# An antibody Fv against a Herbaspirillum DUF4160 protein

An arginine on a helix of the target, a DUF4160 domain-containing protein from Herbaspirillum, stood out in the starting model, where light-chain CDR-L2 and the adjoining framework gathered around it. The heavy chain lay across nearby loops, a strand and another helix.

Target sequence: MRICSYKGLVVSVFTRDEHCPPHVHVGHGRWDARYQFSFWHDGVALWDVRPMWSAPGIALLEELRQVIEQPDHLRRARQRWWQSRASVCLDHQQWDPRREEVVSPSVFRRHAVDIVWARYAPERDSTLIQLAGQASPLEIQ

Starting Fv: VH: QVQLQESGPGLVKPSETLSLTCTVSGFSINSRHFHWVRQAPGKGLEWLGVISYTGTTTYNTPFTSRLTISVDTSKNQFSLKLSSVTAADTAVYYCARSRGSALSHWGQGTLVTVSS VL: EIVLTQSPDFQSVTPKEKVTITCRASQSSDTYLHWYQQKPDQSPKLLIKHASVLESGIPSRFSGSGSGTDFTLTINSLEAEDAATYYCQQLDNGRTTFGQGTKLEIK

Backbone model:
């Protein structure tokens, strides 16, 4: 499912056998790069390039990261991932309300609250999380 | 509650550099994009630029030679510097936060006057 | 670069009337149009995102519609507190653009 194109390269969400974290692929005949994205923050990070020996230059990889991070492209990536996976990949995570951050439960944080469920609202480009002990879900803005 | 607060000098002399800081409270700045928008007295909103939480900046075209937006994550602040100011740069300056492309949270604004 | 043109620039309106403000983009884009309200001496406030999605806490008398190049903000039964300047906003190729604004005053 196509997200955008840059310098002849197509950025896509794959629809089969893709697991968390949320990510996109940039395909070329000699290499494939994966970029991870998030449903709670707007950052994009290069995950890996396979095979490493055929990787494009660092400058192109950074240009692609910035292109994917553009708000319209990121919204499209979230919509395609949600359509395909029905998951925002926040299972077994916590919410730190003081920092407005998703955090790992592997480190104790006094104010962090378990995420009971999470889902994406495509029309709002927002993520809803249900926190343990809360009556209604929180919209991550 | 997320709060944004602009701070800096209210008066700047022509040809000098306008310098403003936006202090963010109620969350870490490492998760959102931050914008500067200005409004000349009696005029409309003019977007100046954005800094992503990863430090990537995009500036409005007329300002690319004069504008710098930067972030200080240790202070939860981001900043604007506009060089070589004239009276045309007199405006209320707002900082704002976005998730995606909508500017959902705004500071109260600070008036900067460029005058001799 | 996308230019957003609002119409009208100014309108004097009567309470309880239906008010329509338009925003026209110079180019069609797949980007999303947002609407803001700014009352005198206040910061702008997001009303509607993505052309038609009402922001949390905004009264239901506000609605938005449109796609492509033509967008509309509607206030279905104007109240006195709606006297303000309204701006449309779009993102294209990483750059944000505002319309010139539409000022509503109460008769």
């Amino acid at each position: 499912m196509r997200i955008c194109s840059y310098k002849g390269l197509v950025v896509s969400v794959f629809t089969r056998d893709e697991h968390c974290p949320p990510h996109v692929h940039v395909g070329h005949g000699r290499w494939d790069a994966r970029y991870q994205f998030s449903f709670w923050h707007d950052g994009v990070a290069l995950w890996d390039v396979r095979p490493m020996w055929s990787a494009p230059g660092i400058a192109l990889l950074e240009e692609l990261r910035q292109v994917i991070e553009q708000p319209d492209h990121l919204r499209r990536a979230r919509q395609r991932w949600w359509q395909s996976r029905a998951s925002v990949c926040l299972d077994h995570q916590q919410w730190d309300p003081r920092r407005e951050e998703v955090v790992s439960p592997s480190v104790f944080r006094r104010h962090a609250v378990d995420i009971v469920w999470a889902r994406y609202a495509p029309e709002r480009d927002s993520t809803l999380i249900q926190l343990a002990g809360q009556a209604s879900p929180l919209e991550i803005q | 509650q997320v709060q944004l607060q602009e701070s800096g000098p209210g008066l700047v002399k022509p040809s000098e550099t306008l310098s403003l800081t936006c202090t963010v409270s109620g969350f870490s700045i490492n998760s959102r994009h931050f914008h500067w928008v200005r409004q000349a007295p009696g005029k409309g909103l003019e977007w100046l630029g954005v800094i992503s939480y990863t430090g990537t900046t995009t500036y409005n075209t007329p300002f690319t030679s004069r504008l710098t937006i930067s972030v200080d994550t240790s202070k939860n602040q981001f900043s604007l510097k506009l060089s070589s100011v004239t009276a045309a740069d007199t405006a209320v300056y707002y900082c704002a936060r976005s998730r995606g492309s909508a500017l959902s949270h705004w500071g109260q604004g600070t008036l900067v006057t460029v005058s001799s | 670069e996308i230019v957003l043109t609002q119409s009208p620039d100014f309108q004097s309106v009567t309470p309880k009337e239906k008010v329509t403000i338009t925003c026209r983009a110079s180019q069609s884009s797949d980007t999303y149009l947002h609407w803001y309200q700014q009352k005198p001496d206040q910061s702008p406030k997001l009303l509607i995102k993505h052309a038609s999605v009402l922001e949390s806490g905004i009264p239901s008398r506000f609605s938005g519609s449109g796609s492509g190049t033509d967008f509309t903000l509607t206030i279905n039964s104007l109240e006195a507190e709606d006297a303000a300047t309204y701006y449309c906003q779009q993102l294209d190729n990483g750059r944000t653009t505002f319309g010139q604004g539409t000022k509503l005053e109460i008769k």

All structures here were computational predictions, and outcomes came from scoring their interfaces rather than from measurement. Each trial made one mutation in the parent, the best design up to that point. Residues are numbered sequentially along each chain, not by an antibody scheme.

## CDR-H3 and the neighbouring light chain

Trial 1, heavy-chain G100R, was inferior by the score. The backbone of this CDR-H3 glycine had hydrogen-bonded to target D42, whereas the arginine variant could not be placed reliably. The loop may need glycine's small size or backbone freedom.

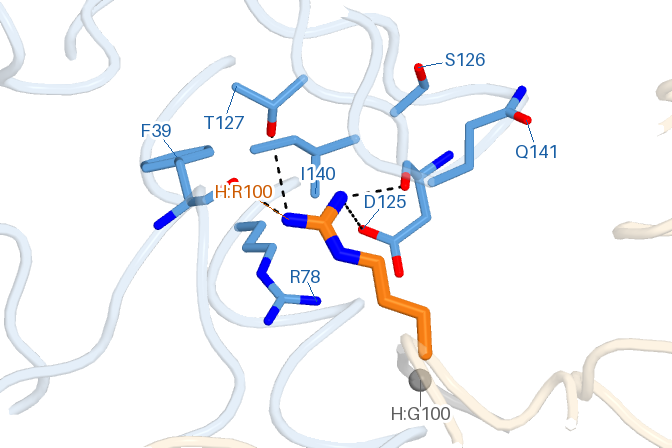
Heavy-chain G100R near target F39, R78, D125 and Q141, with the old side chain gray, the new one orange and target residues blue. Dashes in these pictures mark polar contacts in a single prediction; some don't hold up in repeat predictions, and the text doesn't count them.

With heavy-chain R99D in trial 2, the modelled interface deteriorated sharply. Despite lying near the like-charged target R78, the arginine had hydrogen-bonded to target T127 and the backbones of F39, D125 and I140, and rested against S126 and Q141. The variant had no dependable binding geometry. Aspartate probably lacked both the reach and the hydrogen-bond donors for this network.

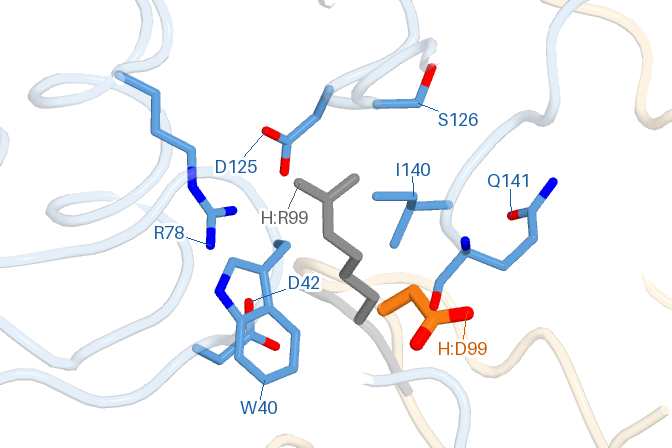
Heavy-chain R99D, laid onto the parent's pose, with target W40, D42, R78, D125 and Q141.

Trial 3 made the framework mutation light-chain K49D, which scored as inferior. Lysine had lain against target R124 and hydrogen-bonded to its backbone. Aspartate removed that pairing of positive charges and formed a salt bridge with target R75. Heavy-chain contacts shifted too: R32 gained a salt bridge with target D42, but R97 lost its bridge to target E100, and R99 its bond to the target D125 backbone. The losses apparently outweighed the better local charge match.

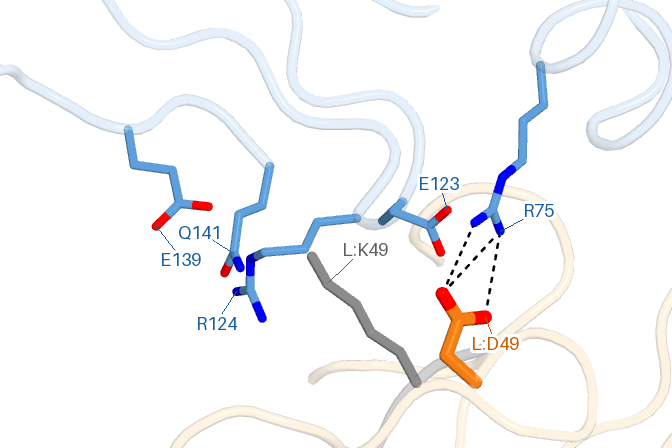
Light-chain K49D with target R75, E123, R124 and E139.

Light-chain L91G, in trial 4, was far inferior by the score. This CDR-L3 leucine had sat against target P71, and without it the prediction settled on no trustworthy arrangement. Losing the nonpolar contact with the proline ring was a plausible cause.

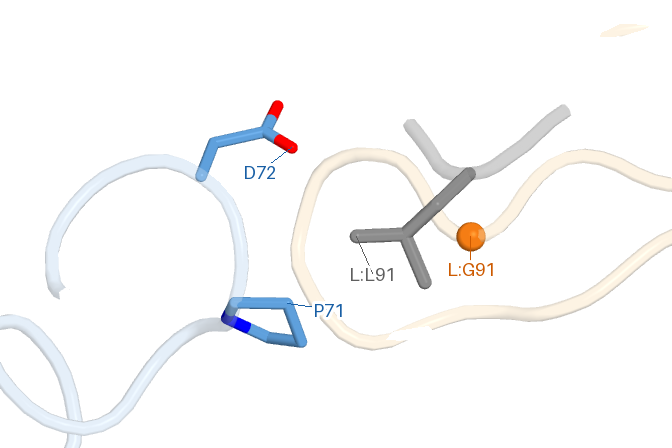
Light-chain L91G beside target P71 and D72.

Trial 5 tested heavy-chain G100K, and the modelled interface deteriorated severely. Where glycine had supported a backbone bond to target D42, lysine left the docking uncertain. Together with the arginine result, this suggested that a long, positive side chain did not fit here.

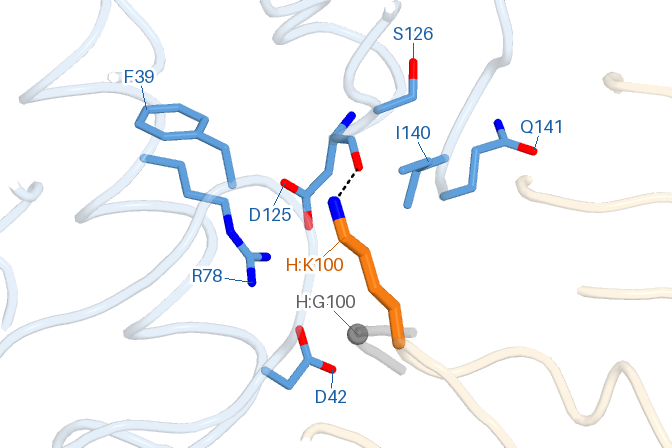
Heavy-chain G100K with target F39, D42, R78 and D125.

In trial 6, heavy-chain R99S proved greatly inferior by the score. No reliable complex emerged to replace the one in which arginine linked target F39, D125 and I140. Since serine is neutral, aspartate's negative charge was unlikely to be the whole explanation for trial 2. The starting design remained the parent.

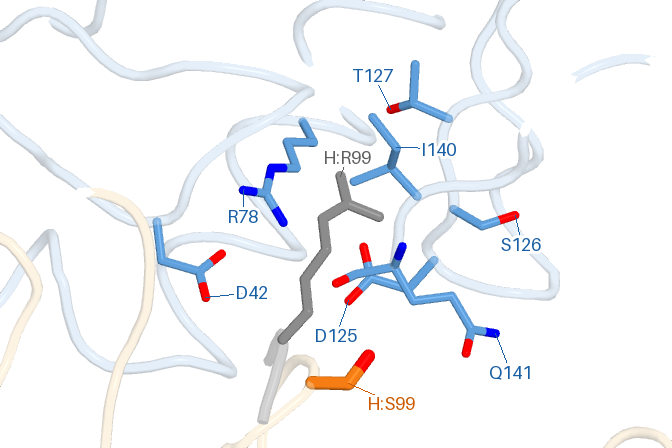
Heavy-chain R99S with target D42, D125, T127 and I140.

## The light-chain loops at target P71, D72 and R75

Trial 7 introduced light-chain L91Y, and the modelled interface improved. Tyrosine kept leucine's contact with target P71 and extended to D72, adding both packing and a hydrogen bond, while light-chain T31 lost its own contact with D72. The broad ring probably covered this part of the helix more fully. The mutation was carried forward.

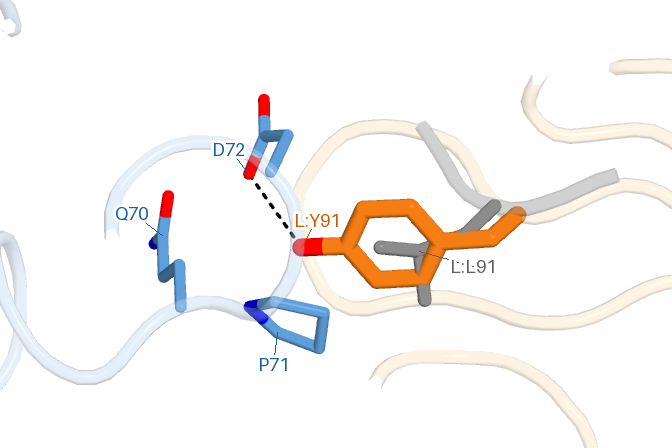
Light-chain L91Y beside target Q70, P71 and D72.

Light-chain H50W followed in trial 8 and scored as far inferior to the new parent. There, the CDR-L2 histidine had both leaned on target R75 and hydrogen-bonded to it. Tryptophan kept only the packing, and light-chain Y91 lost its bond to target D72. Histidine has a ring nitrogen that can accept a hydrogen bond from arginine, while the bulkier tryptophan does not, which may explain the difference.

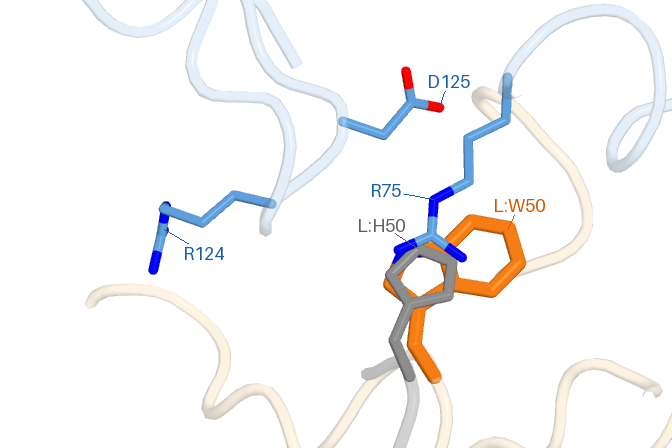
Light-chain H50W with target R75, R124 and D125.

Trial 9, light-chain Y32N in CDR-L1, left the score essentially unchanged. Tyrosine's packing against target D72 and R75 gave way to a hydrogen bond from asparagine to D72, and light-chain Y91 lost its bond to that residue. The exchange appeared roughly even, and the parent kept its tyrosine.

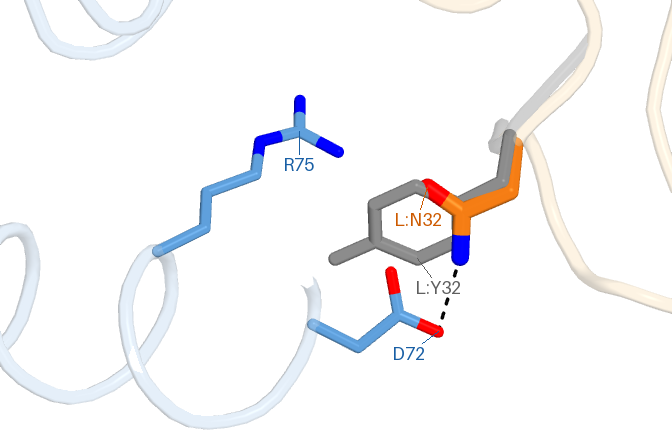
Light-chain Y32N beside target D72 and R75.

In trial 10, light-chain T96Y was superior by the score. The CDR-L3 threonine had made no consistent contact with the target, and tyrosine only grazed target P71. Elsewhere, heavy-chain H105 came to rest against target Q141. These small changes did not clearly explain the gain. T96Y joined L91Y in the parent.

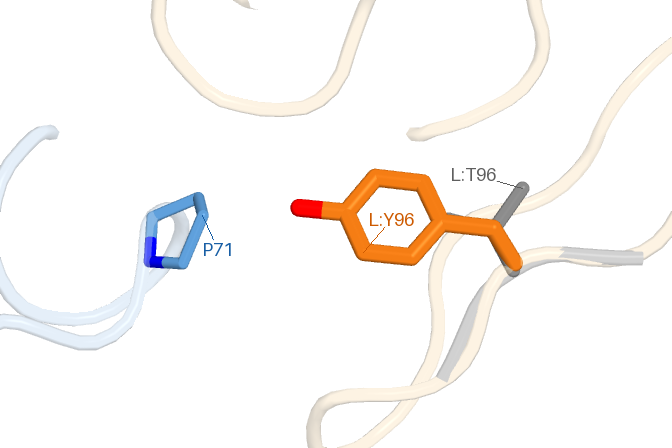
Light-chain T96Y near target P71.

## Around target R124 and Q141

Trial 11 made heavy-chain R99L, and the modelled interface deteriorated. In this parent, arginine had formed a salt bridge with target D42, bonded to the F39 backbone and lain against Q141. Leucine preserved only the Q141 contact, and heavy-chain H105 lost its contact with that residue. As with aspartate and serine, the likely deficit was arginine's far-reaching, positively charged donor group.

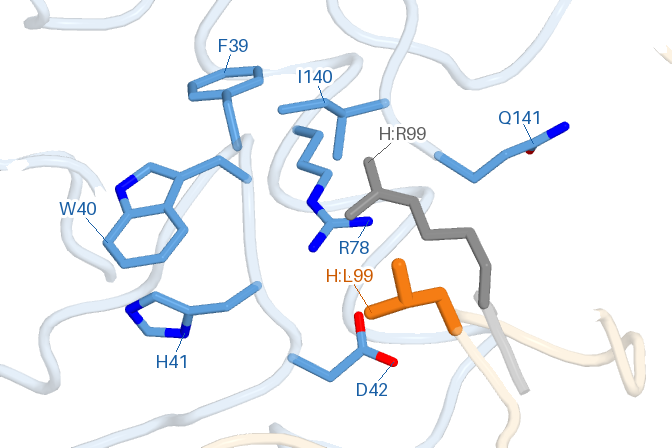
Heavy-chain R99L with target F39, D42, R78 and Q141.

Light-chain T31Y, in trial 12, scored about level with the parent and was not kept. Like the CDR-L1 threonine, tyrosine hydrogen-bonded to target R75, and it also packed against that side chain. However, light-chain H50 lost its packing with target R75, as did heavy-chain H105 with target Q141. The ring seemed to redistribute contact more than add to it.

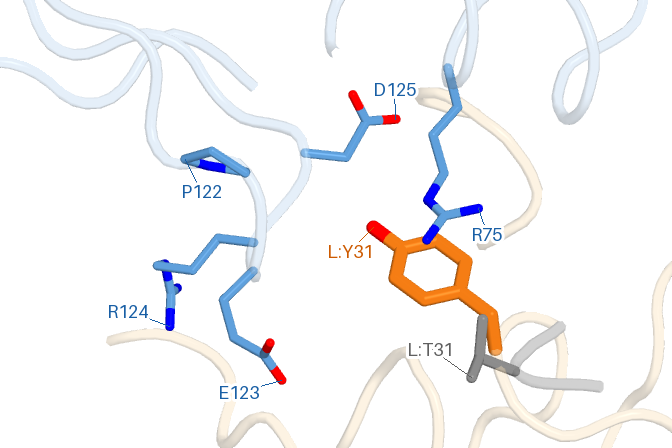
Light-chain T31Y with target R75, P122, R124 and D125.

With light-chain E55L in trial 13, the modelled interface improved. The CDR-L2 glutamate had made a salt bridge with target R124, but also sat near the negative target E139. Leucine merely brushed target R124 and Q141. On the heavy chain, V2 gained contact with target E100, and S31 and H33 gained hydrogen bonds to the backbones of target G43 and D42, respectively. Relief of repulsion, perhaps with better seating of the heavy chain, may have been worth more than the salt bridge. E55L was carried forward.

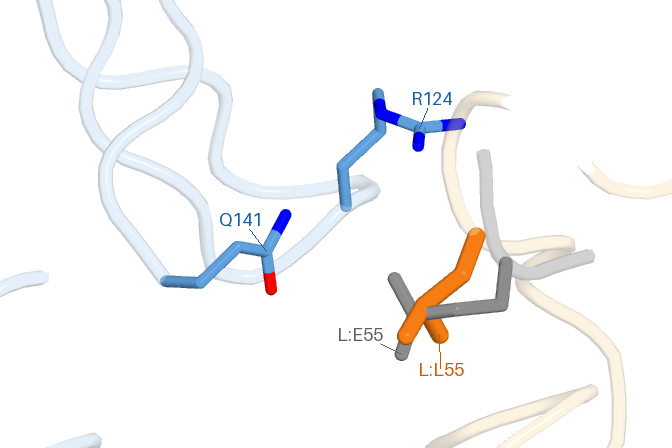
Light-chain E55L near target R124 and Q141.

## CDR-H1, CDR-L3 and CDR-H2

Trial 14, heavy-chain S31E, made no appreciable difference to the score and was set aside. Both residues touched target H41 and formed backbone-to-backbone hydrogen bonds with D42 and G43. Glutamate added packing with target G43, while gains in CDR-H2 came with losses at heavy-chain S28, R97 and H105. This CDR-H1 position probably tolerated the swap because its bonds ran through the main chain.

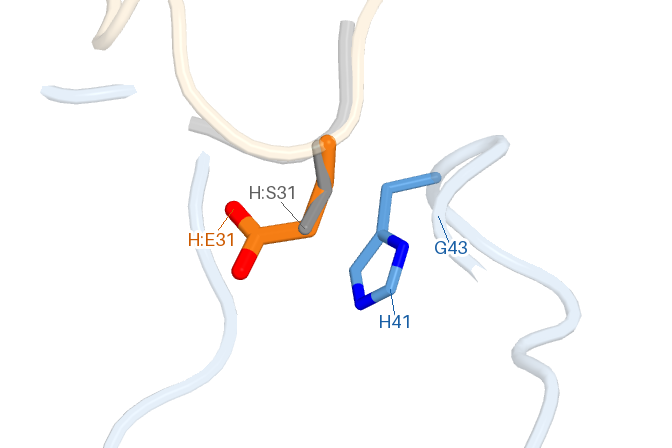
Heavy-chain S31E beside target H41 and G43.

After light-chain Y91F in trial 15, the modelled interface held steady. By this stage the parent's tyrosine lay against target P71 and D72 without its earlier hydrogen bond, and phenylalanine reproduced that packing. The hydroxyl therefore looked dispensable, although tyrosine stayed in the parent.

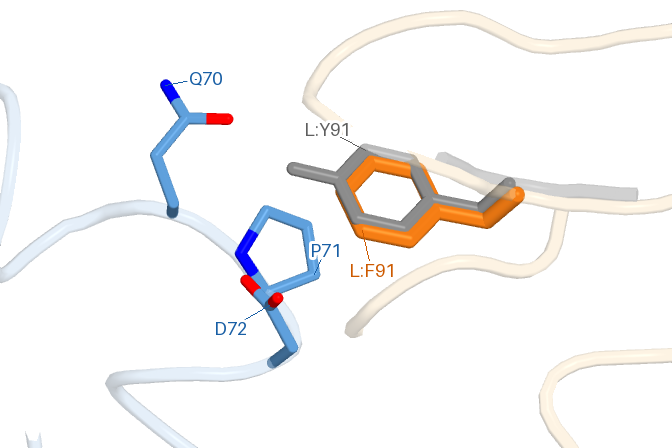
Light-chain Y91F beside target Q70, P71 and D72.

Trial 16 tested light-chain Y91Q, which was inferior by the score. Glutamine still touched target P71 but traded the ring's packing against D72 for a hydrogen bond. Heavy-chain contacts also rearranged, with V2 leaving target E100 and S31 losing its backbone bond to target D42. Alongside glycine, leucine and phenylalanine, this result suggested that aromatic surface mattered more here than hydrogen bonding.

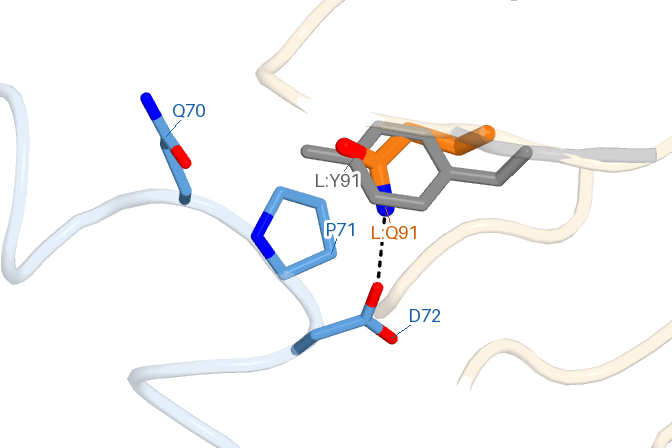
Light-chain Y91Q with target Q70, P71 and D72.

Heavy-chain T56H, in trial 17, scored on a par with the parent and was not adopted. Histidine stayed against target Q66 but lacked threonine's hydrogen bond to it. Its CDR-H2 neighbours may have compensated, as heavy-chain Y53 gained contacts with target G43 and V44, and heavy-chain T54 packed against target R65.

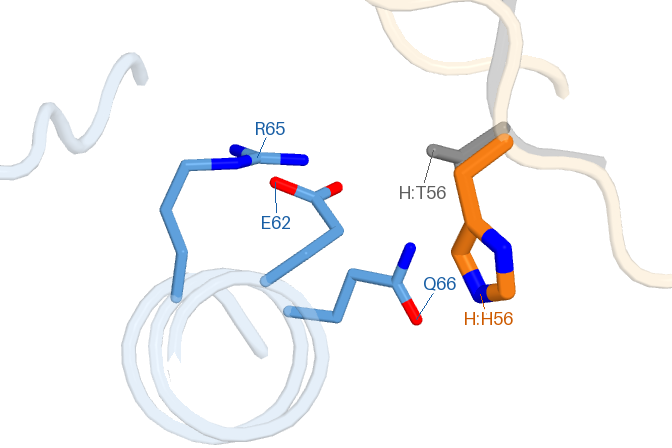
Heavy-chain T56H with target E62, R65 and Q66.

## The whole interface

The best design was that of trial 13, carrying light-chain E55L, L91Y and T96Y. It was far superior to the start by the score, and its interface was predicted with confidence.

Final Fv: VH: QVQLQESGPGLVKPSETLSLTCTVSGFSINSRHFHWVRQAPGKGLEWLGVISYTGTTTYNTPFTSRLTISVDTSKNQFSLKLSSVTAADTAVYYCARSRGSALSHWGQGTLVTVSS VL: EIVLTQSPDFQSVTPKEKVTITCRASQSSDTYLHWYQQKPDQSPKLLIKHASVLLSGIPSRFSGSGSGTDFTLTINSLEAEDAATYYCQQYDNGRYTFGQGTKLEIK

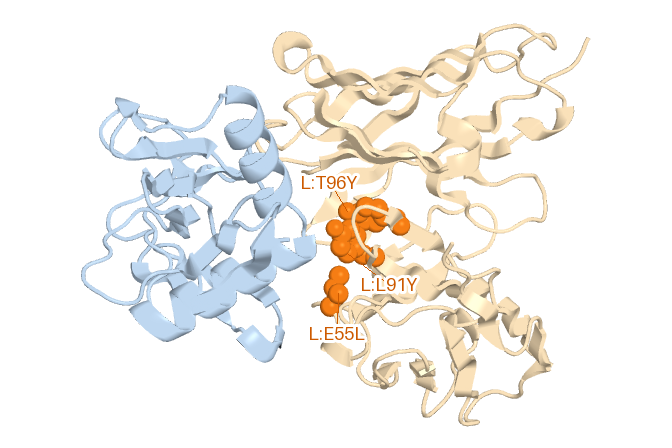
The whole final complex, with the target pale blue, the binder pale orange and the side chains that differ from the start as orange spheres.

In CDR-H3, the predictions favored arginine at heavy-chain 99, reaching target D42 and the backbone around F39, and glycine at heavy-chain 100. Aspartate, serine and leucine were disfavored at the former, and long positive side chains at the latter.

On the light chain, they favored an aromatic ring at 91 against target P71 and D72, histidine at 50 to hydrogen-bond with target R75, and lysine at 49 to reach the backbone around target R124. Leucine was preferred to glutamate at 55, near target E139, and tyrosine to threonine at 96, though neither made much direct contact. The choices to avoid on this chain were glycine or glutamine at 91, tryptophan at 50 and aspartate at 49.

Light-chain 31 and 32 and heavy-chain 31 and 56 each tolerated the one alternative tried. A salt bridge alone was a poor guide on this mixed-charge surface: at both light-chain 49 and 55, the predictions favored the residue that did not form one.